# Editing an antibody Fv against a VOC family protein

The target was a VOC family protein from Actinomycetota.

Target sequence: MHFEIPAQDTTRAQKFYKDMFGWEFQPFEGPTEYNMARISESAGAAVFPSEPGAIRVVFDVDDINAGAAKLRDAGGEADDPQPVPSMGWFVTGKDTEGNSIGLWQNDSSAPGPS

Starting Fv, numbered sequentially along each chain: VH: QVQLQESGPGLVKPSETLSLTCTVSGFSIRYYFLHWVRQAPGKGLEWLGVIYTHIPGSYNTPFTSRLTISVDTSKNQFSLKLSSVTAADTAVYYCARNENIPIDHWGQGTLVTVSS VL: EIVLTQSPDFQSVTPKEKVTITCRASQSVDDYLHWYQQKPDQSPKLLIKHASTLESGIPSRFSGSGSGTDFTLTINSLEAEDAATYYCQQTESSRWTFGQGTKLEIK

Structure prediction before any mutation:
Amino acid sequence: MHFEIPAQDTTRAQKFYKDMFGWEFQPFEGPTEYNMARISESAGAAVFPSEPGAIRVVFDVDDINAGAAKLRDAGGEADDPQPVPSMGWFVTGKDTEGNSIGLWQNDSSAPGPS
Amino acid sequence: QVQLQESGPGLVKPSETLSLTCTVSGFSIRYYFLHWVRQAPGKGLEWLGVIYTHIPGSYNTPFTSRLTISVDTSKNQFSLKLSSVTAADTAVYYCARNENIPIDHWGQGTLVTVSS
Amino acid sequence: EIVLTQSPDFQSVTPKEKVTITCRASQSVDDYLHWYQQKPDQSPKLLIKHASTLESGIPSRFSGSGSGTDFTLTINSLEAEDAATYYCQQTESSRWTFGQGTKLEIK
């Protein structure tokens, strides 16, 4: 699982999580600032600049199309899968309560944007 | 035991693509930061880039147009492709990982020579 | 890009001497400065993380100090097995960099 944590002050947020839980954030180069930590054997977290909002959980799936279909069948919402070139497929969705969630399939053959 | 092992051709022709694979054991690659670092003969260490499973790779400035790092979680492997190589790309290539900052484990390294 | 400049590039040393290696960063890296040892024909090995924290299994004759831009690796009472090249590394930015290395040889 991956937790996306919005922050108005990413330095302050990173310090908070380091002081509370010992998380060590590592910045990644990209179109926007994105600071990542491995927080357990099975989870990571990111702190990124954004307006105050809810933490989003991104779930790993083996098949992005099956995952999106299952999310819709379970009463949620799922956008069409979007490729991340050479990395995999991402689905933006919502649960039955309207909370934003994500699905991720690792796939090194993922194409560029269409 | 945590182990990383580089594999791939030791000789690559100029203008072609250098391709290496890192096979790991003793951990699941899925939630680790995965690096490539190189060292030209008699020279220092040069960080090439890092990848984490669902974020595009973060690459060192000279390599942003030529380098791709990718992950195959089903094989517990990650790879490097460096396009349009020249003799300046001759180096020992290391794969590495970090759980926390900084790099905690290195592969043994593999020499790649770029030559006609 | 954050440039790390080590001094000296090379030093010939005698066992039991105190050895000091410096690393200067082109801008502040806070305590995100780490030290590696690389023996001939071997992979790098982490010695010190976050400027001053000794990695598990590393002998106590190694120590690190500094913050911001100026950092020091110290070997108190050098041993013959410490003949190696030493690198500093910064991890404050998204693009990690190493110093050029300091080679220690035994006289």
């Amino acid at each position: 699982m991956h937790f996306e944590i919005p922050a108005q002050d990413t330095t302050r947020a990173q310090k908070f999580y380091k002081d509370m839980f010992g998380w060590e954030f590592q910045p990644f180069e990209g179109p926007t600032e994105y600071n990542m930590a491995r927080i357990s054997e099975s989870a990571g977290a990111a702190v990124f600049p954004s307006e105050p909002g809810a933490i989003r959980v991104v779930f790993d799936v083996d098949d992005i199309n099956a995952g999106a279909a299952k999310l819709r069948d379970a009463g949620g919402e799922a956008d069409d899968p979007q490729p991340v070139p050479s990395m995999g497929w991402f689905v933006t969705g919502k649960d039955t309560e309207g909370n934003s969630i994500g699905l991720w399939q690792n796939d090194s053959s993922a194409p560029g944007p269409s | 035991q945590v182990q990383l092992q580089e594999s791939g051709p030791g000789l690559v022709k100029p203008s072609e693509t250098l391709s290496l694979t890192c096979t790991v054991s003793g951990f699941s690659i899925r939630y680790y930061f995965l690096h490539w670092v190189r060292q030209a003969p008699g020279k220092g260490l040069e960080w090439l880039g890092v990848i984490y499973t669902h974020i595009p790779g973060s690459y060192n400035t000279p390599f942003t147009s030529r380098l791709t790092i990718s992950v195959d979680t089903s094989k517990n492997q990650f790879s490097l492709k460096l396009s349009s190589v020249t003799a300046a790309d001759t180096a020992v290539y290391y794969c590495a990982r970090n759980e926390n900052i900084p790099i905690d484990h290195w592969g043994q390294g593999t020499l790649v020579t770029v030559s006609s | 890009e954050i440039v790390l400049t080590q001094s000296p590039d090379f030093q010939s040393v005698t066992p039991k001497e105190k050895v000091t290696i410096t690393c200067r960063a082109s801008q502040s890296v806070d305590d995100y400065l780490h030290w590696y040892q690389q023996k001939p024909d071997q992979s790098p090995k982490l010695l010190i993380k976050h400027a001053s924290t000794l990695e598990s299994g590393i002998p106590s004759r190694f120590s690190g100090s500094g913050s911001g831009t100026d950092f020091t690796l110290t070997i108190n009472s050098l041993e013959a097995e410490d003949a190696a090249t030493y690198y500093c590394q910064q991890t404050e930015s998204s693009r990690w960099t190493f110093g050029q290395g300091t080679k220690l040889e035994i006289k």

Every structure, gain, loss and tie described here was computed rather than measured.

## 1. VH Tyr52 to Arg

VH Tyr52, in CDR-H2, lay against target Phe28 and Met36. With Arg there, the candidate ranked far worse than the starting design. No reliable binding pose emerged, possibly because a positive charge suited this nonpolar patch poorly.

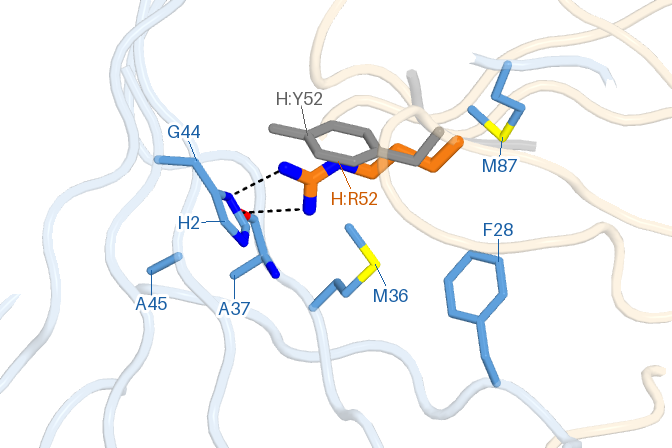
VH Tyr52 to Arg, with the old side chain gray, the new one orange and target residues, including Phe28 and Met36, blue. Throughout, dashed lines are the polar contacts of just the one model drawn; the text counts only contacts that most of the models share.

## 2. VH Pro56 to Leu

In the same loop, VH Pro56 rested on target Val84. Leu left the ranking about level and was not kept. It only grazed target Tyr34, while VH Ile55 and Ser58 came off target Phe28, and VH Ser58 lost its hydrogen bond to the target Glu29 backbone. The contacts did not explain why these losses cost so little.

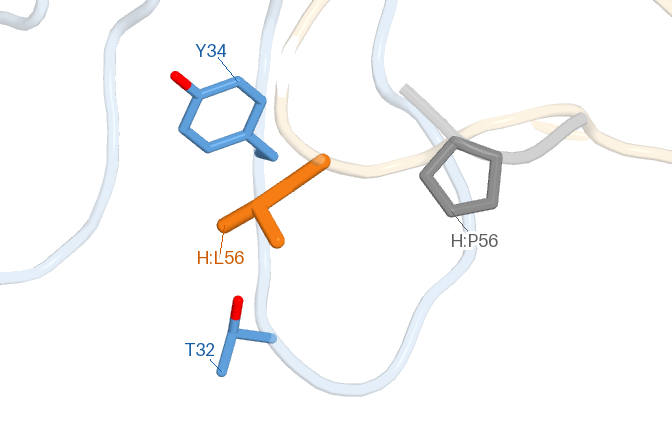
VH Pro56 to Leu near target Thr32 and Tyr34, with the old binder overlaid on the new pose.

## 3. VH His54 to Leu

VH His54, in CDR-H2, packed against target His2 and Trp104. The Leu candidate was superior by the score and became the best design so far. Leu kept those partners and added target Phe90, suggesting that a nonpolar side chain suited this aromatic cluster. Elsewhere, VH Tyr31 reached target Gly44, and new hydrogen bonds joined VH Tyr52 to the target Ala37 backbone and VH Thr53 to target Trp104.

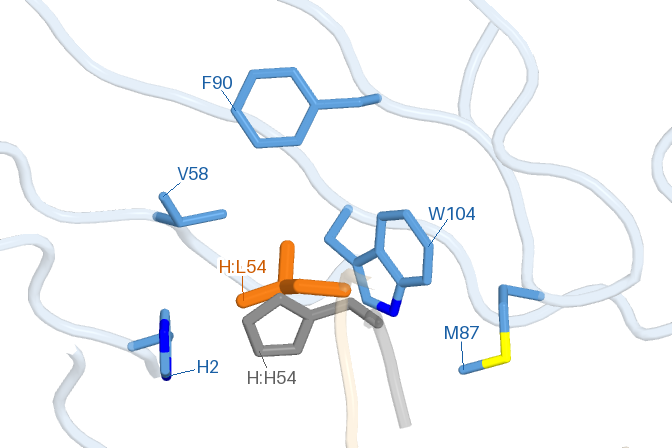
VH His54 to Leu beside target His2, Phe90 and Trp104.

## 4. VH Pro56 to Ile

VH Pro56, still on target Val84, was changed to Ile. This ranked far worse than the best design so far. Ile merely brushed target Phe28 and Met87, and the contacts just gained by VH Tyr31, Tyr52 and Thr53 disappeared. Its branching close to the backbone may have disturbed the loop more than Leu did, although Leu was tested in a different background.

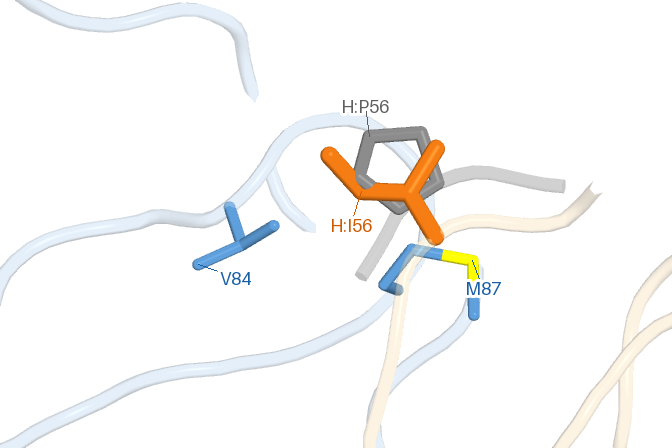
VH Pro56 to Ile near target Val84 and Met87.

## 5. VL Glu92 to Tyr

VL Glu92, in CDR-L3, made only glancing contact with target Pro27. The Tyr candidate roughly tied with the best design so far and was set aside. Tyr touched that residue just as lightly, so the position was probably too peripheral for the swap to matter.

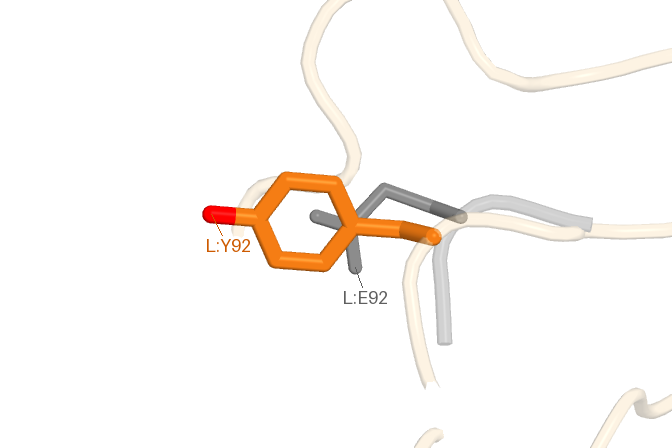
VL Glu92 to Tyr, with no target residue near enough to draw.

## 6. VH Thr53 to Glu

VH Thr53, in CDR-H2, formed a hydrogen bond with target Trp104. Glu ranked better and was carried forward. It packed against target His2 and Trp104, despite lying near the like charge of target Asp60. VH Tyr31 gained a hydrogen bond to the target Ser42 backbone but left target Gly44, and VH Tyr52 lost its bond to target Ala37. The reach of a longer polar side chain may have outweighed the repulsion.

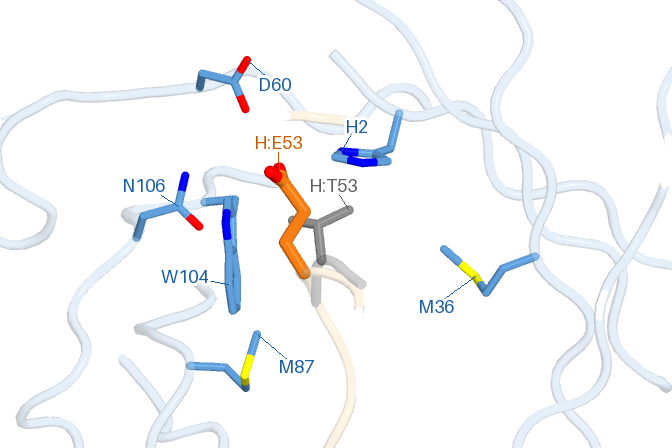
VH Thr53 to Glu among target His2, Asp60, Trp104 and Asn106.

## 7. VH Tyr31 to Met and VH Ser58 to Ile

VH Tyr31, in CDR-H1, hydrogen-bonded to target Asp60, to the target Met1 and Ser42 backbones and, through its own backbone, to target Arg38. It also lay against target His2, Arg38, Ser42 and Ala43. VH Ser58, in CDR-H2, bonded to the target Glu29 backbone.

Together, the edits were far inferior by the score. VH Met31 retained much of the packing but, of the hydrogen bonds, only that from its backbone. VH Ile58 exchanged its bond for packing on target Phe28 and Glu29. Losing the hydroxyl groups probably hurt, though neither edit was tested alone.

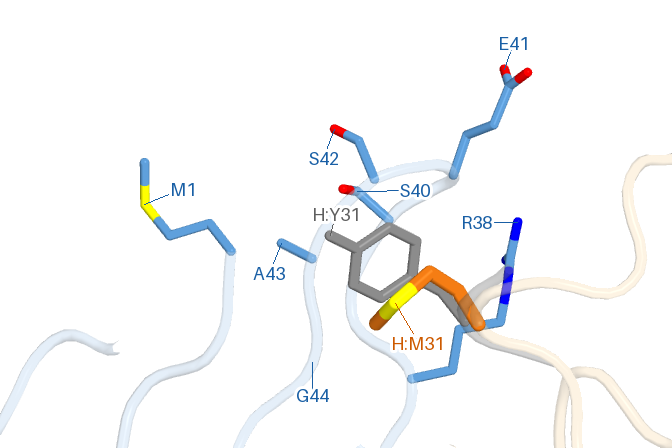
VH Tyr31 to Met beside target Met1, Arg38, Ser42 and Ala43.

## 8. VH Ile101 to Tyr

In CDR-H3, VH Ile101 sat against target Gln26, and its backbone hydrogen-bonded to target Glu24. Tyr ranked much worse. It packed against target Phe25 and Gln26 and bonded to the Phe25 backbone, but target Glu24 lost its hydrogen bonds to this position and to VL His50. The larger ring may have shifted the loop, at a cost that new contacts here and elsewhere did not repay.

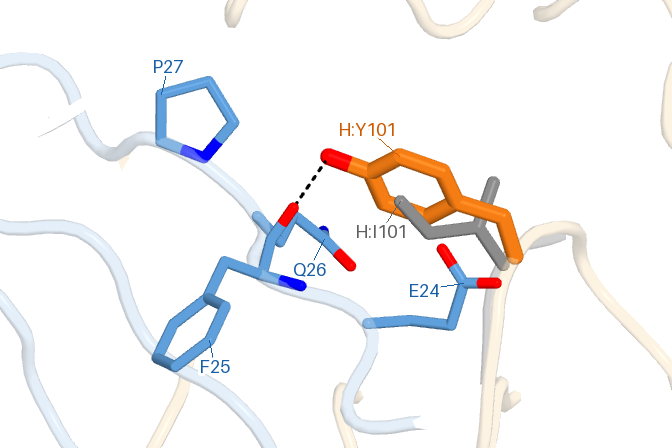
VH Ile101 to Tyr alongside target Glu24, Phe25 and Gln26.

## 9. VH Val50 to Met and VH Leu54 to Asp

Within CDR-H2, VH Val50 touched target Phe28, while VH Leu54 met target His2, Phe90 and Trp104. By the score, this candidate was greatly inferior. It could not be placed on the target with confidence. Asp may have brought charge into an aromatic site, or Met may have crowded target Phe28, but the effects could not be separated.

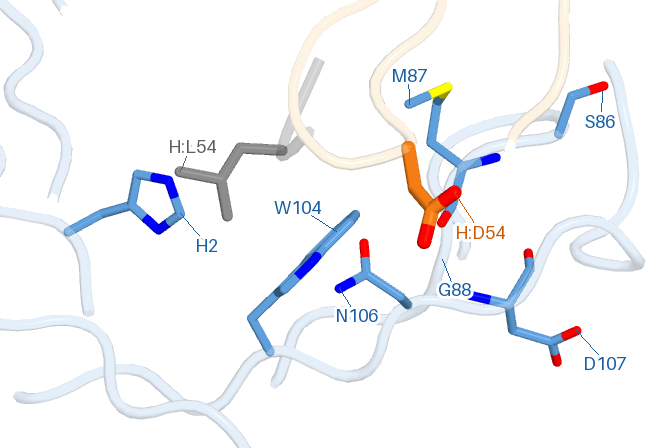
VH Leu54 to Asp near target His2, Met87 and Trp104, with the variant overlaid on the earlier design's pose.

## 10. VH Phe33 to Tyr and VH Tyr52 to Leu

VH Phe33, in CDR-H1, covered target Gln26, Phe28, Met36 and Ala37. VH Tyr52 now packed against target His2, Phe28 and Met36 and hydrogen-bonded to that histidine. The pair of edits ranked far worse, and the pose was too uncertain to interpret. An added hydroxyl at VH position 33 or a missing ring at 52 could each have spoiled the fit to their shared patch.

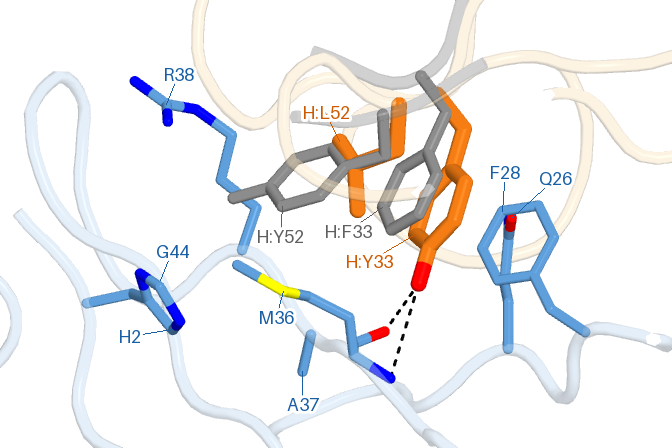
VH Phe33 to Tyr and Tyr52 to Leu around target His2, Gln26, Phe28 and Met36.

## 11. VH Tyr31 to Phe and VH Glu99 to Gly

VH Tyr31 held its hydrogen bonds to target Met1, Arg38, Ser42 and Asp60, and VH Glu99, in CDR-H3, formed a salt bridge with target Arg38. The candidate proved far inferior by the score. Phe preserved the ring's packing and the backbone bond to target Arg38 but lost the other hydrogen bonds, while Gly removed the salt bridge. VH Glu53 also left target Trp104, and VH Leu54 left target Phe90. Either polar loss could have driven the decline.

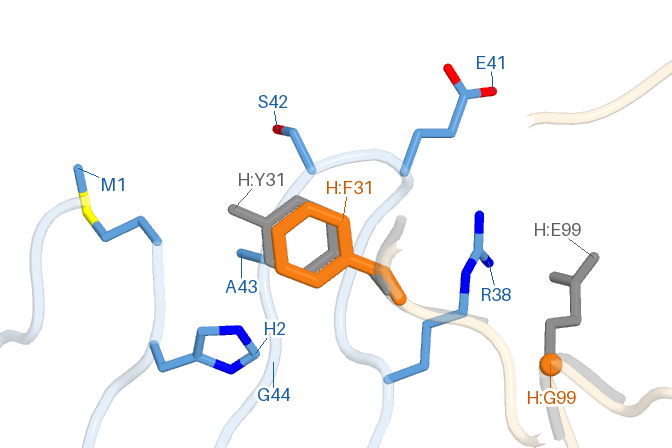
VH Tyr31 to Phe and Glu99 to Gly near target Met1, Arg38 and Ser42.

## 12. VH Glu53 to Ile

VH Glu53 lay against target His2 and Trp104, close to target Asp60. With Ile in its place, the design ranked much worse. Ile removed the like-charge pairing but gave up that packing for contact with target Asn106, and VL Arg95 lost its salt bridge to target Glu29. Glu's length and polarity were apparently worth more than relief from repulsion.

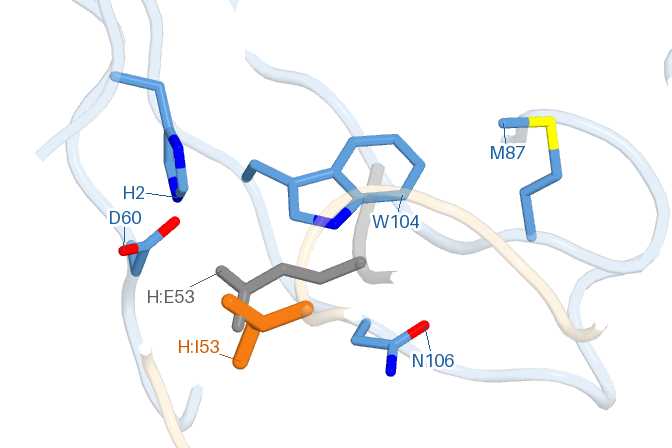
VH Glu53 to Ile among target His2, Asp60, Trp104 and Asn106.

## 13. VH Val50 to Met and VH Tyr52 to Ile

VH Val50 and Tyr52 both leaned on target Phe28, with the tyrosine also engaging target His2 and Met36. Changing them together gave a design far inferior by the score, with no dependable pose. Loss of the ring was a plausible cause, as in other edits of VH Tyr52, but Met could also have contributed.

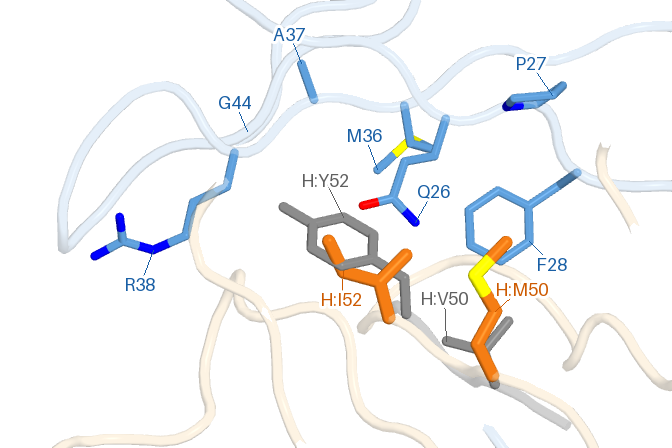
VH Val50 to Met and Tyr52 to Ile near target Gln26, Phe28 and Met36.

## 14. VH Tyr32 to Thr and VH Asn100 to Lys

VH Tyr32, in CDR-H1, packed against and hydrogen-bonded to target Arg38. VH Asn100, in CDR-H3, scarcely reached target Glu24. This candidate ranked better, and both edits were kept.

Lys lay along target Glu24 and hydrogen-bonded to the target Gly22 backbone. Thr only skimmed target Arg38, and VH Tyr31 traded packing on that arginine for target Glu41. A long, positive side chain beside an acidic residue was a plausible benefit, but neither edit could be credited alone.

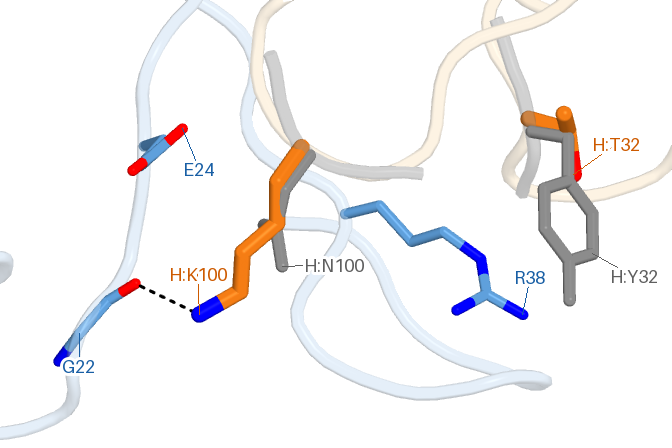
VH Tyr32 to Thr and Asn100 to Lys with target Gly22, Glu24 and Arg38.

## 15. VH Thr32 to Tyr and VH Glu53 to Leu

VH Thr32 lightly touched target Arg38. VH Glu53 packed against target His2 and Trp104 and by now hydrogen-bonded to target Trp104 and Asn106. The edited design ranked far worse than the best design so far.

Tyr recovered its contacts with target Arg38, but Leu only brushed target Met36, Met87 and Trp104. VH Tyr31 lost its bond to target Ser42, and VH Tyr52 its bond to target His2. Given candidate 12, removing Glu was the likelier cause, though it was not isolated here.

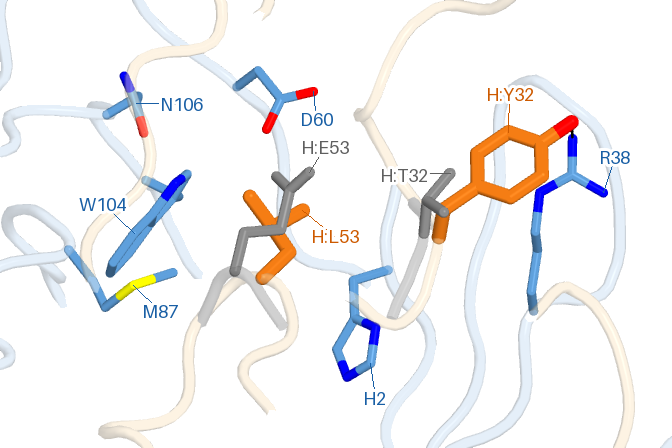
VH Thr32 to Tyr and Glu53 to Leu near target His2, Arg38, Trp104 and Asn106.

## 16. VH Asn98 to Thr

VH Asn98, in CDR-H3, hydrogen-bonded to target Gln26. Thr was inferior by the score and was dropped. It made no persistent target contact, perhaps because its hydroxyl could not reach as far as the amide. VL Trp96 picked up a bond to target Gln26, but those from VH Tyr52 to target His2 and VH Glu53 to target Asn106 were lost.

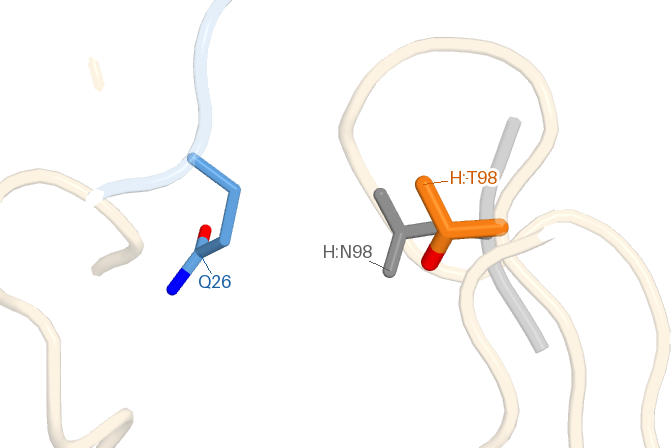
VH Asn98 to Thr beside target Gln26.

## The final design and what the target favored

Candidate 14 was the best overall, carrying VH Tyr32 to Thr, Thr53 to Glu, His54 to Leu and Asn100 to Lys. It ranked far better than the start, and its interface was predicted with confidence.

Final sequence: VH: QVQLQESGPGLVKPSETLSLTCTVSGFSIRYTFLHWVRQAPGKGLEWLGVIYELIPGSYNTPFTSRLTISVDTSKNQFSLKLSSVTAADTAVYYCARNEKIPIDHWGQGTLVTVSS VL: EIVLTQSPDFQSVTPKEKVTITCRASQSVDDYLHWYQQKPDQSPKLLIKHASTLESGIPSRFSGSGSGTDFTLTINSLEAEDAATYYCQQTESSRWTFGQGTKLEIK

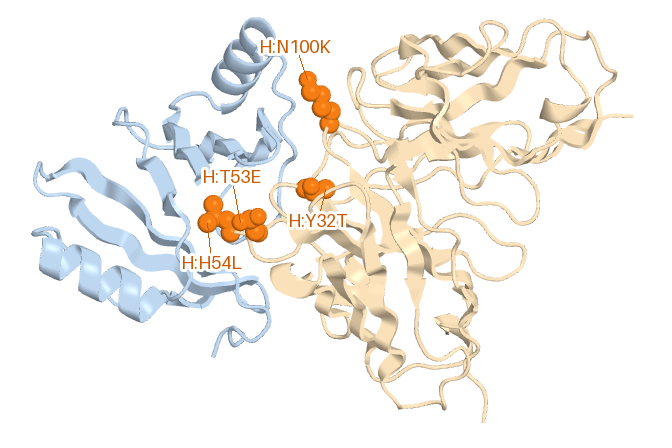
The final complex, with the target pale blue, the binder pale orange and side chains that differ from the start as orange spheres.

The predictions favored a nonpolar core over target Phe28 and Met36, built from aromatic VH Phe33 and Tyr52 and flanked by aliphatic VH Val50 and Ile55. Beside target His2 and Trp104, they preferred nonpolar Leu at VH position 54 but long, polar Glu at 53, even with target Asp60 nearby.

Around that core, the favored design supplied polar partners. VH Tyr31 held a network of hydrogen bonds, VH Arg30 and Glu99 formed salt bridges with target Asp60 and Arg38 respectively, VH Asn98 bonded to target Gln26, and VH Lys100 and the Ile101 backbone met target Glu24.

Single edits argued against Arg at VH position 52, Ile at 53 or 56, Thr at 98 and bulky Tyr at 101. Paired edits warned, less specifically, against removing the VH Tyr31 hydroxyl or Glu99 charge, enlarging VH Phe33 or Val50, and putting Asp at VH position 54.